A proline sits where a loop of the target runs into a β-strand, and several side chains of the starting binder gather around its ring. The target is a MerR family transcriptional regulator from Desulfovibrionales, or possibly one domain of it, and the binder is an 89-residue minibinder. Every structure here is a computed model, and every effect on binding is predicted from those models rather than measured.

Target sequence: MQIREHGLPAPSVRIGTREFLELTGLTEAALAELVRMNWIVPARTAQRECLFMAADVPRVRRYVRLCMDFELHAVAGSIIVDLLERIDMLERQVRSLSGR

Starting binder: SRKLSEEELERIQEELDVLLLSGSGISVVWDLVTPSGNPIQLIVTIEDPEVVVKKLEKAEEILMKHFKDPGDREIIRRFIESAKEYIRQ

Predicted starting complex, target first:
């Protein structure tokens, strides 16, 4: 499907669980919760190792800061991060339309 | 004939992972669904490009042993070639 008319999409860059925990500051339990919620969706190898998107590191770091600062539960924190990302995207679209 | 069972796909994926993963490090993941509806995932540990390119050539051989549909084989060929181009950058 993705390669019918041109080359492959760019691959997703992935890191293992240990690196992901170190870079995000999550505990194993907190990461497991985000995975259970399907907010973070790792790839799995045939050896059942989890591979996380490197692009999710800054997203999760923002989540951690918000949950700490505002004492949020996981669901609330994830929703707020998703909304903030949408706002950032819309602001870029507005600047693009008005600045050129 | 064209669509493989989940068990066959898992077996193929195990062969690919043994070949393409080489321990800790950064990996890149490509996902593809062939015209016959067969999902293929390439998970490749980044290392010396010459080594990875040779592994991708072997991965193509493995895939061609299992996928016989001409449309699937054409897409697999292009998939592997694009992956090799990415690695050579």

That proline is target P11, met by binder V28 and W30 from the first strand and Y86 from the third helix. Beside it the two proteins pair strands, with backbone hydrogen bonds from binder S27 to target R14 and from binder V29 to target S12. Farther along, binder L21 and I43 lie against target T45, while E14 and D17 of the binder's first helix meet target A46.

V28R + I43P is predicted to diminish binding, so the starting design remains the running best. Binder V28 rests on target P11 and binder I43, in the second strand, on target T45, but the variant cannot be placed reliably on the target. Arginine brings a charge to a nonpolar contact, and proline removes a backbone NH from a strand. Either could be responsible.

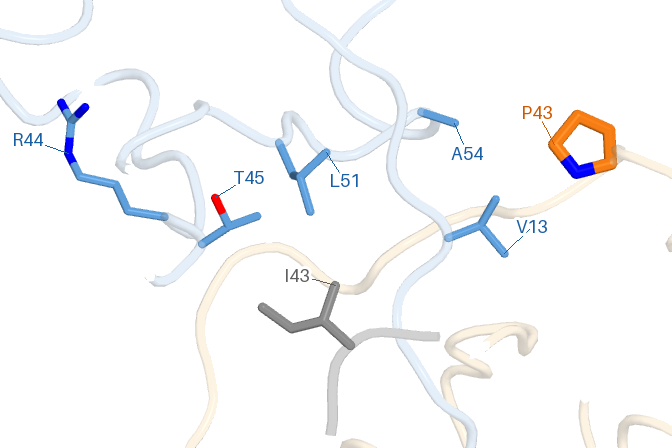
I43P, with the variant laid onto the earlier design's pose, showing the old side chain in gray, the new one in orange and target residues including T45 and L51 in blue. In every panel, a dashed line is a polar contact in that particular model; a bond that most other predictions lack is treated as absent in the text.

With S27V + V33S, predicted affinity holds about level, and the pair is not kept. Valine at binder position 27 preserves the backbone bond to target R14, which needs no particular side chain, and adds contact with target R14 and L51. Position 33, on the same strand, makes no lasting contact as either residue. The added packing brings no net benefit in this pairing.

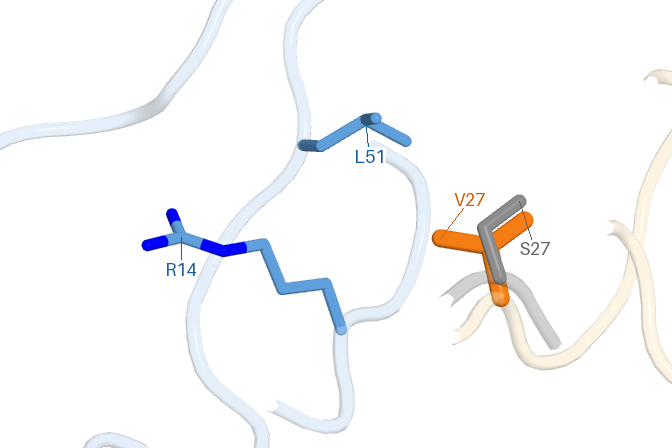
S27V beside target R14 and L51.

Predicted affinity falls with F79Y + Y86A, both in the third helix, and the variant is dropped. Binder F79 only grazes target L8, whereas Y86 lies against target P11; after the replacements, no dependable binding mode emerges. Losing the ring that covers the proline is a plausible cause, though the new hydroxyl at 79 may also matter.

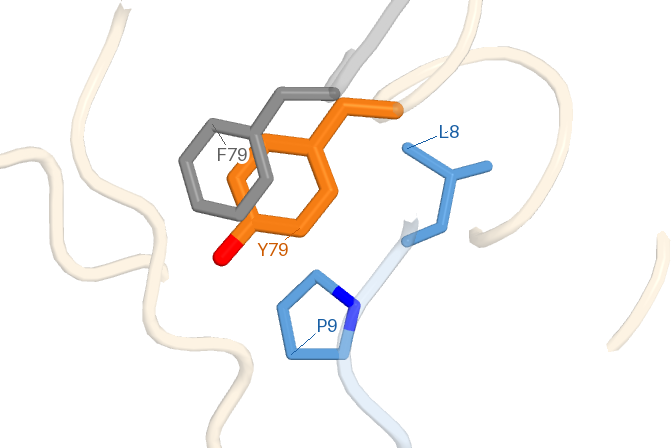
F79Y near target L8 and P9.

K54E + S82E leaves predicted binding much the same and is not carried forward. Binder position 54, in the second helix, has no regular target partner with either charge. In the third helix, glutamate at 82 touches target L8 as serine does, which suggests room for a longer side chain but no evident reward for it.

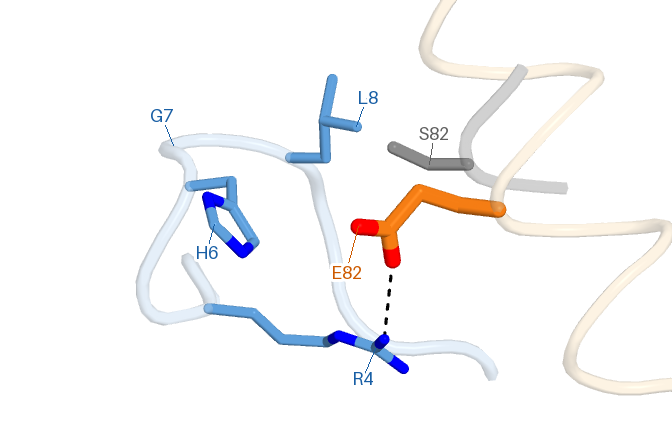
S82E with target R4, H6, G7 and L8.

For D17A + I26A, predicted affinity is essentially unchanged, and so is the running best. Binder D17 contacts target A46 and hydrogen-bonds to its backbone, while alanine only brushes target Q47, and binder E14 loses A46 as well. Loop position 26 skims target V13, R14 and I15 either way. The contacts with A46 therefore seem to contribute little at this stage.

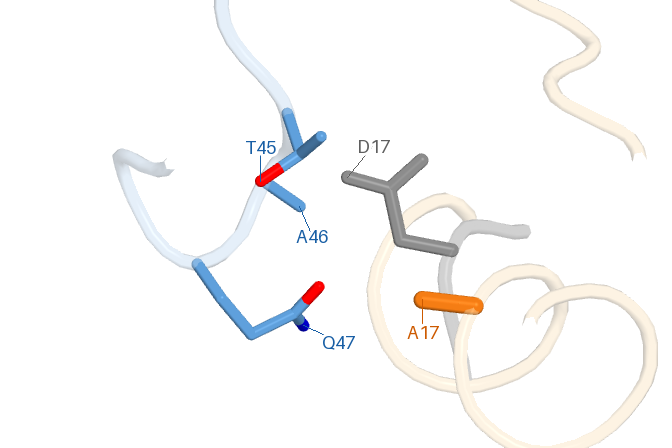
D17A facing target T45, A46 and Q47.

W30F is predicted to diminish binding and is set aside. Binder W30 lies against target P11, and with phenylalanine the complex has no well-defined arrangement. Aromatic faces pair well with proline rings, but the smaller ring may cover too little of this loop.

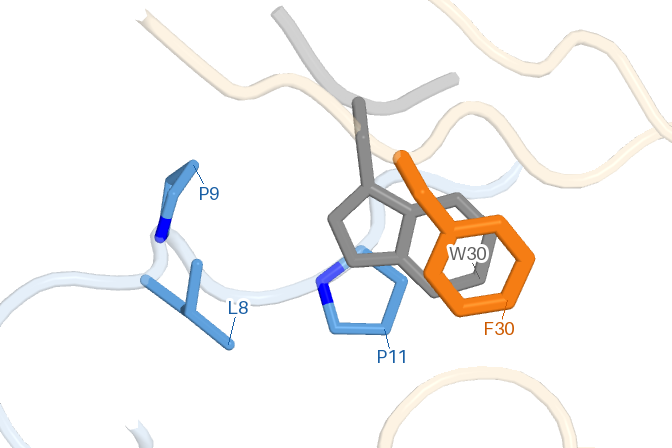
W30F next to target L8, P9 and P11.

V28P lowers predicted affinity, so valine stays. The original side chain touches target P11, while the proline variant has no trustworthy placement. Binder position 28 sits between the residues that bond to the target's strand, and proline, with its restricted backbone and missing NH, probably distorts that pairing segment.

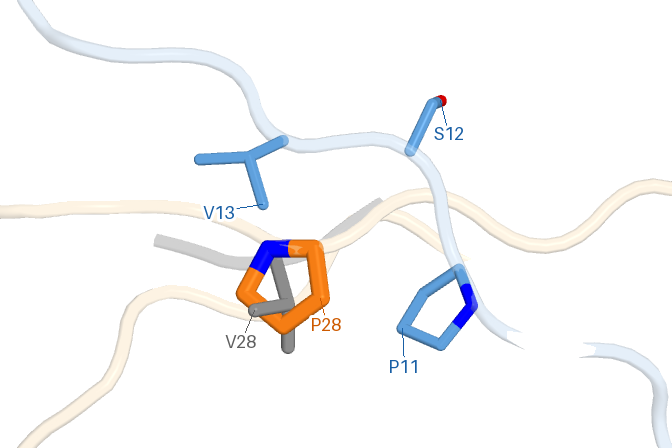
V28P opposite target P11, S12 and V13.

With W30Y, predicted affinity falls, and tryptophan is retained. The contact of binder W30 with target P11 gives way to an uncertain docking. Tyrosine offers both a ring and a hydrogen-bond donor, yet like phenylalanine it cannot stand in, which points to the size and shape of the indole as the useful feature.

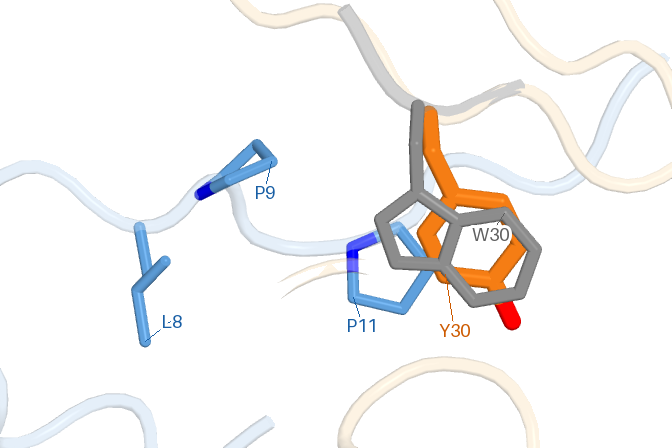
W30Y alongside target L8, P9 and P11.

V28W + Y86D is predicted to boost binding and becomes the running best. Tryptophan at binder position 28 keeps the contact with target P11 and extends to target V13. Aspartate at 86 still touches P11, as tyrosine does, and adds a salt bridge to target R4. Wider nonpolar coverage and a complementary charge are both reasonable explanations, and this variant does not separate them.

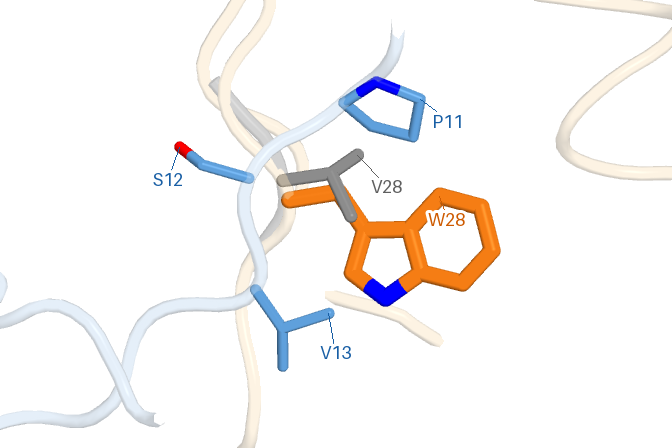
V28W with target P11, S12 and V13.

I43S sends predicted affinity sharply down and is not kept. Isoleucine on the binder's second strand rests against target T45, whereas the serine variant finds no convincing position on the target. A branched hydrocarbon suits both a β-strand and the methyl group of threonine, so a small polar residue may cost the binder support for its own sheet as well as the contact.

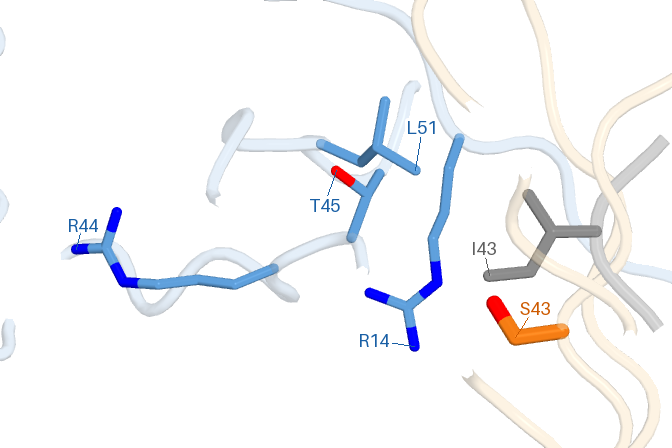
I43S among target R14, R44, T45 and L51.

S27V + D86Q is predicted to diminish binding greatly, and the running best stands. Beforehand, binder S27 bonds to the backbone of target R14, and D86 pairs with target R4 while touching P11. Afterward, the model is too uncertain to assign contacts. Since S27V is tolerated in an earlier pair, suspicion falls mainly on the lost charge at 86.

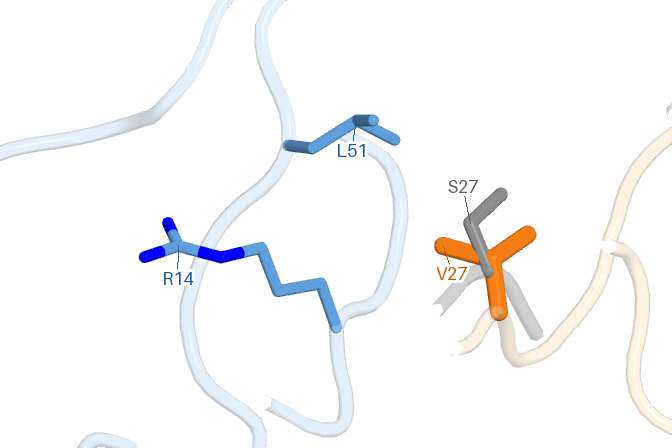
S27V shown with target R14 and L51.

Predicted affinity falls steeply with Q41R + D86S, and neither replacement is adopted. Binder Q41, in the second strand, lightly touches target A43 and R44, and the variant has no reliable bound arrangement. Serine cannot reproduce the salt bridge from binder D86 to target R4, and an arginine near target R44 could add repulsion. Their shares of the loss are unknown.

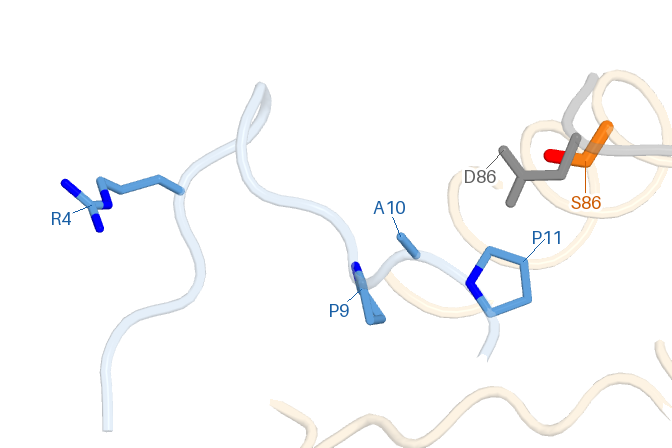
D86S near target R4, P9, A10 and P11.

D86Q alone produces a large fall in predicted affinity, so aspartate stays. Where binder D86 engages target R4 and P11, the glutamine variant settles into no clear placement. This replacement is thus enough to do serious harm without S27V. Glutamine can form hydrogen bonds but is neutral and longer, suggesting that the charge of aspartate, and perhaps its short reach, is what suits this spot.

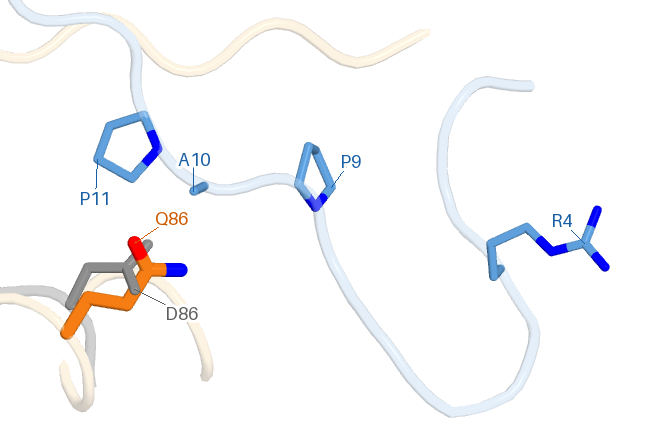
D86Q beside target R4, P9, A10 and P11.

With L21Y, predicted affinity rises, and the variant takes over as the running best. Leucine in this binder loop reaches only target T45. Tyrosine keeps that contact, spreads onto target E49 and L51, and hydrogen-bonds to E49, while binder V29 gains contact with target A43. The patch mixes nonpolar surface with a carboxylate, which probably explains why a ring tipped with a hydroxyl fits.

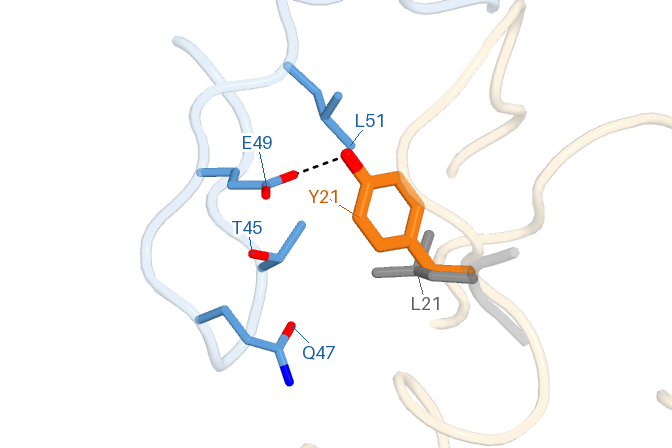
L21Y with target T45, Q47, E49 and L51.

D86S by itself is predicted to diminish binding and is discarded. Serine holds neither the salt bridge to target R4 nor the contact with target P11. The effects spread: binder V29 loses a hydrogen bond to target S12 and its contact with A43, and binder F79 shifts from target P9 to L8. Aspartate appears to help seat the wider interface as well as supplying a charge pair.

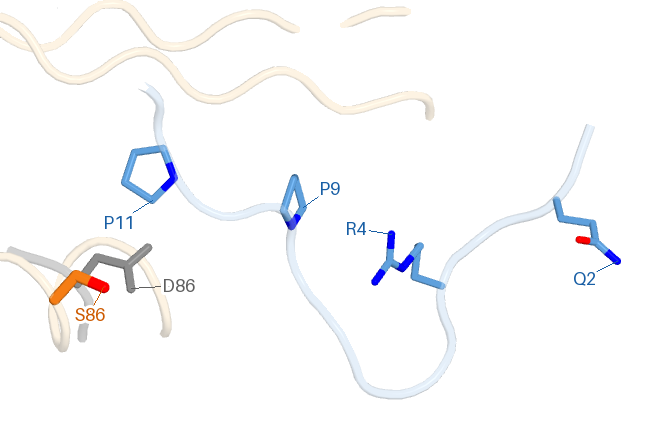
D86S facing target Q2, R4, P9 and P11.

W28L + G71E raises predicted affinity, and both replacements enter the running best. Leucine at binder position 28 touches target P11 and V13 just as tryptophan does, so spanning them needs no aromatic ring. Position 71, in the third helix, has no persistent target contact before or after. Leucine may fit more easily, or glutamate may steady the helix better than glycine, but the contacts do not explain the gain.

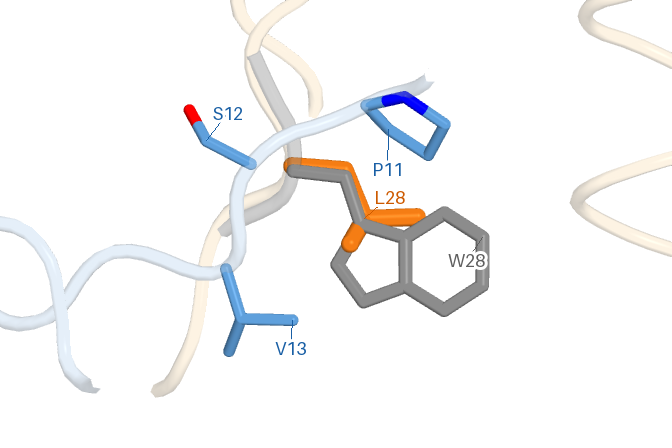
W28L opposite target P11, S12 and V13.

I26P makes no appreciable difference to predicted binding, and isoleucine is retained. Glancing contact with target V13, R14 and I15 becomes firmer packing against I15, and binder I43 picks up target L51. This binder loop accepts proline, unlike strand position 28. Together with the earlier alanine, that suggests the side chain at 26 matters little.

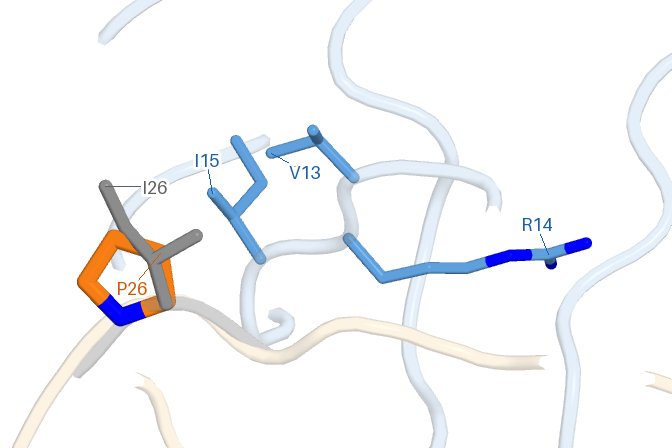
I26P alongside target V13, R14 and I15.

V18K is predicted to boost binding and joins the running best. Valine in the binder's first helix just grazes target Q47, and lysine has no stable target partner. The changes lie elsewhere: binder Q13 meets target A46, binder Q41 hydrogen-bonds to the backbone of target R44, and binder I43 reaches target L51, while binder D17 stops packing against A46. The benefit may be indirect, with a helix-friendly, water-exposed lysine letting this region settle differently.

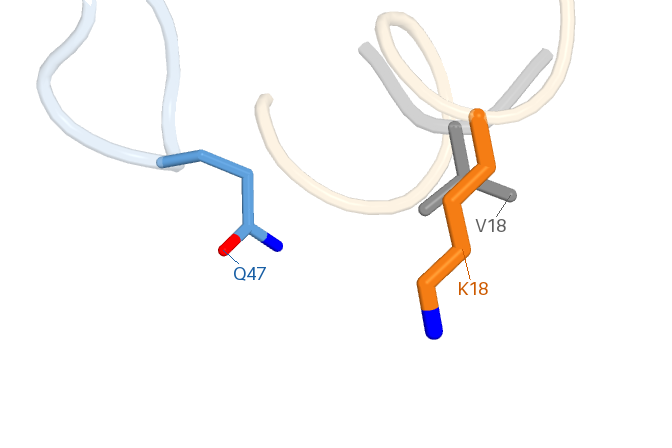
V18K near target Q47.

With L28K + D86Y, predicted affinity falls a long way, and the running best is unchanged. Lysine at binder position 28 still touches target P11 but loses V13. Tyrosine at 86 also keeps P11 but gives up the salt bridge to target R4, and binder L32 comes off target P9. Neither replacement is isolated here, though touching the proline from both positions is evidently not enough.

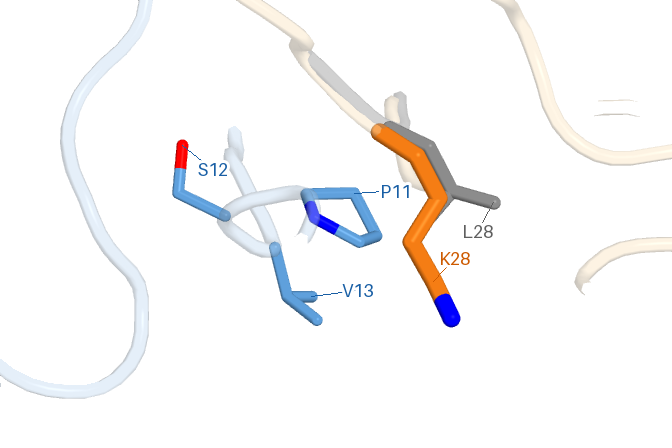
L28K with target P11, S12 and V13.

The best design overall carries V18K + L21Y + V28L + G71E + Y86D relative to the start. Its predicted affinity is far higher, and its interface is modelled with confidence.

Final binder: SRKLSEEELERIQEELDKLLYSGSGISLVWDLVTPSGNPIQLIVTIEDPEVVVKKLEKAEEILMKHFKDPEDREIIRRFIESAKEDIRQ

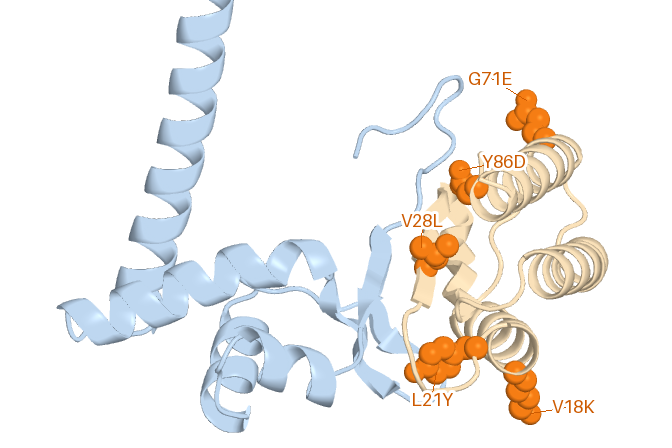
The whole final complex, with the target in pale blue, the binder in pale orange and the side chains that differ from the start as orange spheres.

The predictions favor a binder that pairs a strand with target S12 and R14, through the backbone of binder positions 29 and 27, and surrounds target P11 with well-fitted side chains. Binder position 30 prefers tryptophan, which ends up covering target A10 and P11. Position 28 does best in designs where a hydrophobic residue, such as leucine, spans target P11 and V13. Position 86 favors aspartate, within reach of target R4.

On the neighboring patch, the models favor tyrosine at binder position 21, against target T45, E49 and L51, and isoleucine at 43, against target T45 and L51. Lysine at binder position 18 is preferred to valine despite lacking a direct contact, while the separate value of E71 is unknown. Positions 26, 33, 54 and 82 appear to tolerate the replacements tried.

The predictions argue against a smaller ring at binder position 30, proline within the pairing strand, serine at 43 and a neutral residue in place of D86. A positive charge at 28 also looks best avoided, although that evidence comes only from paired replacements.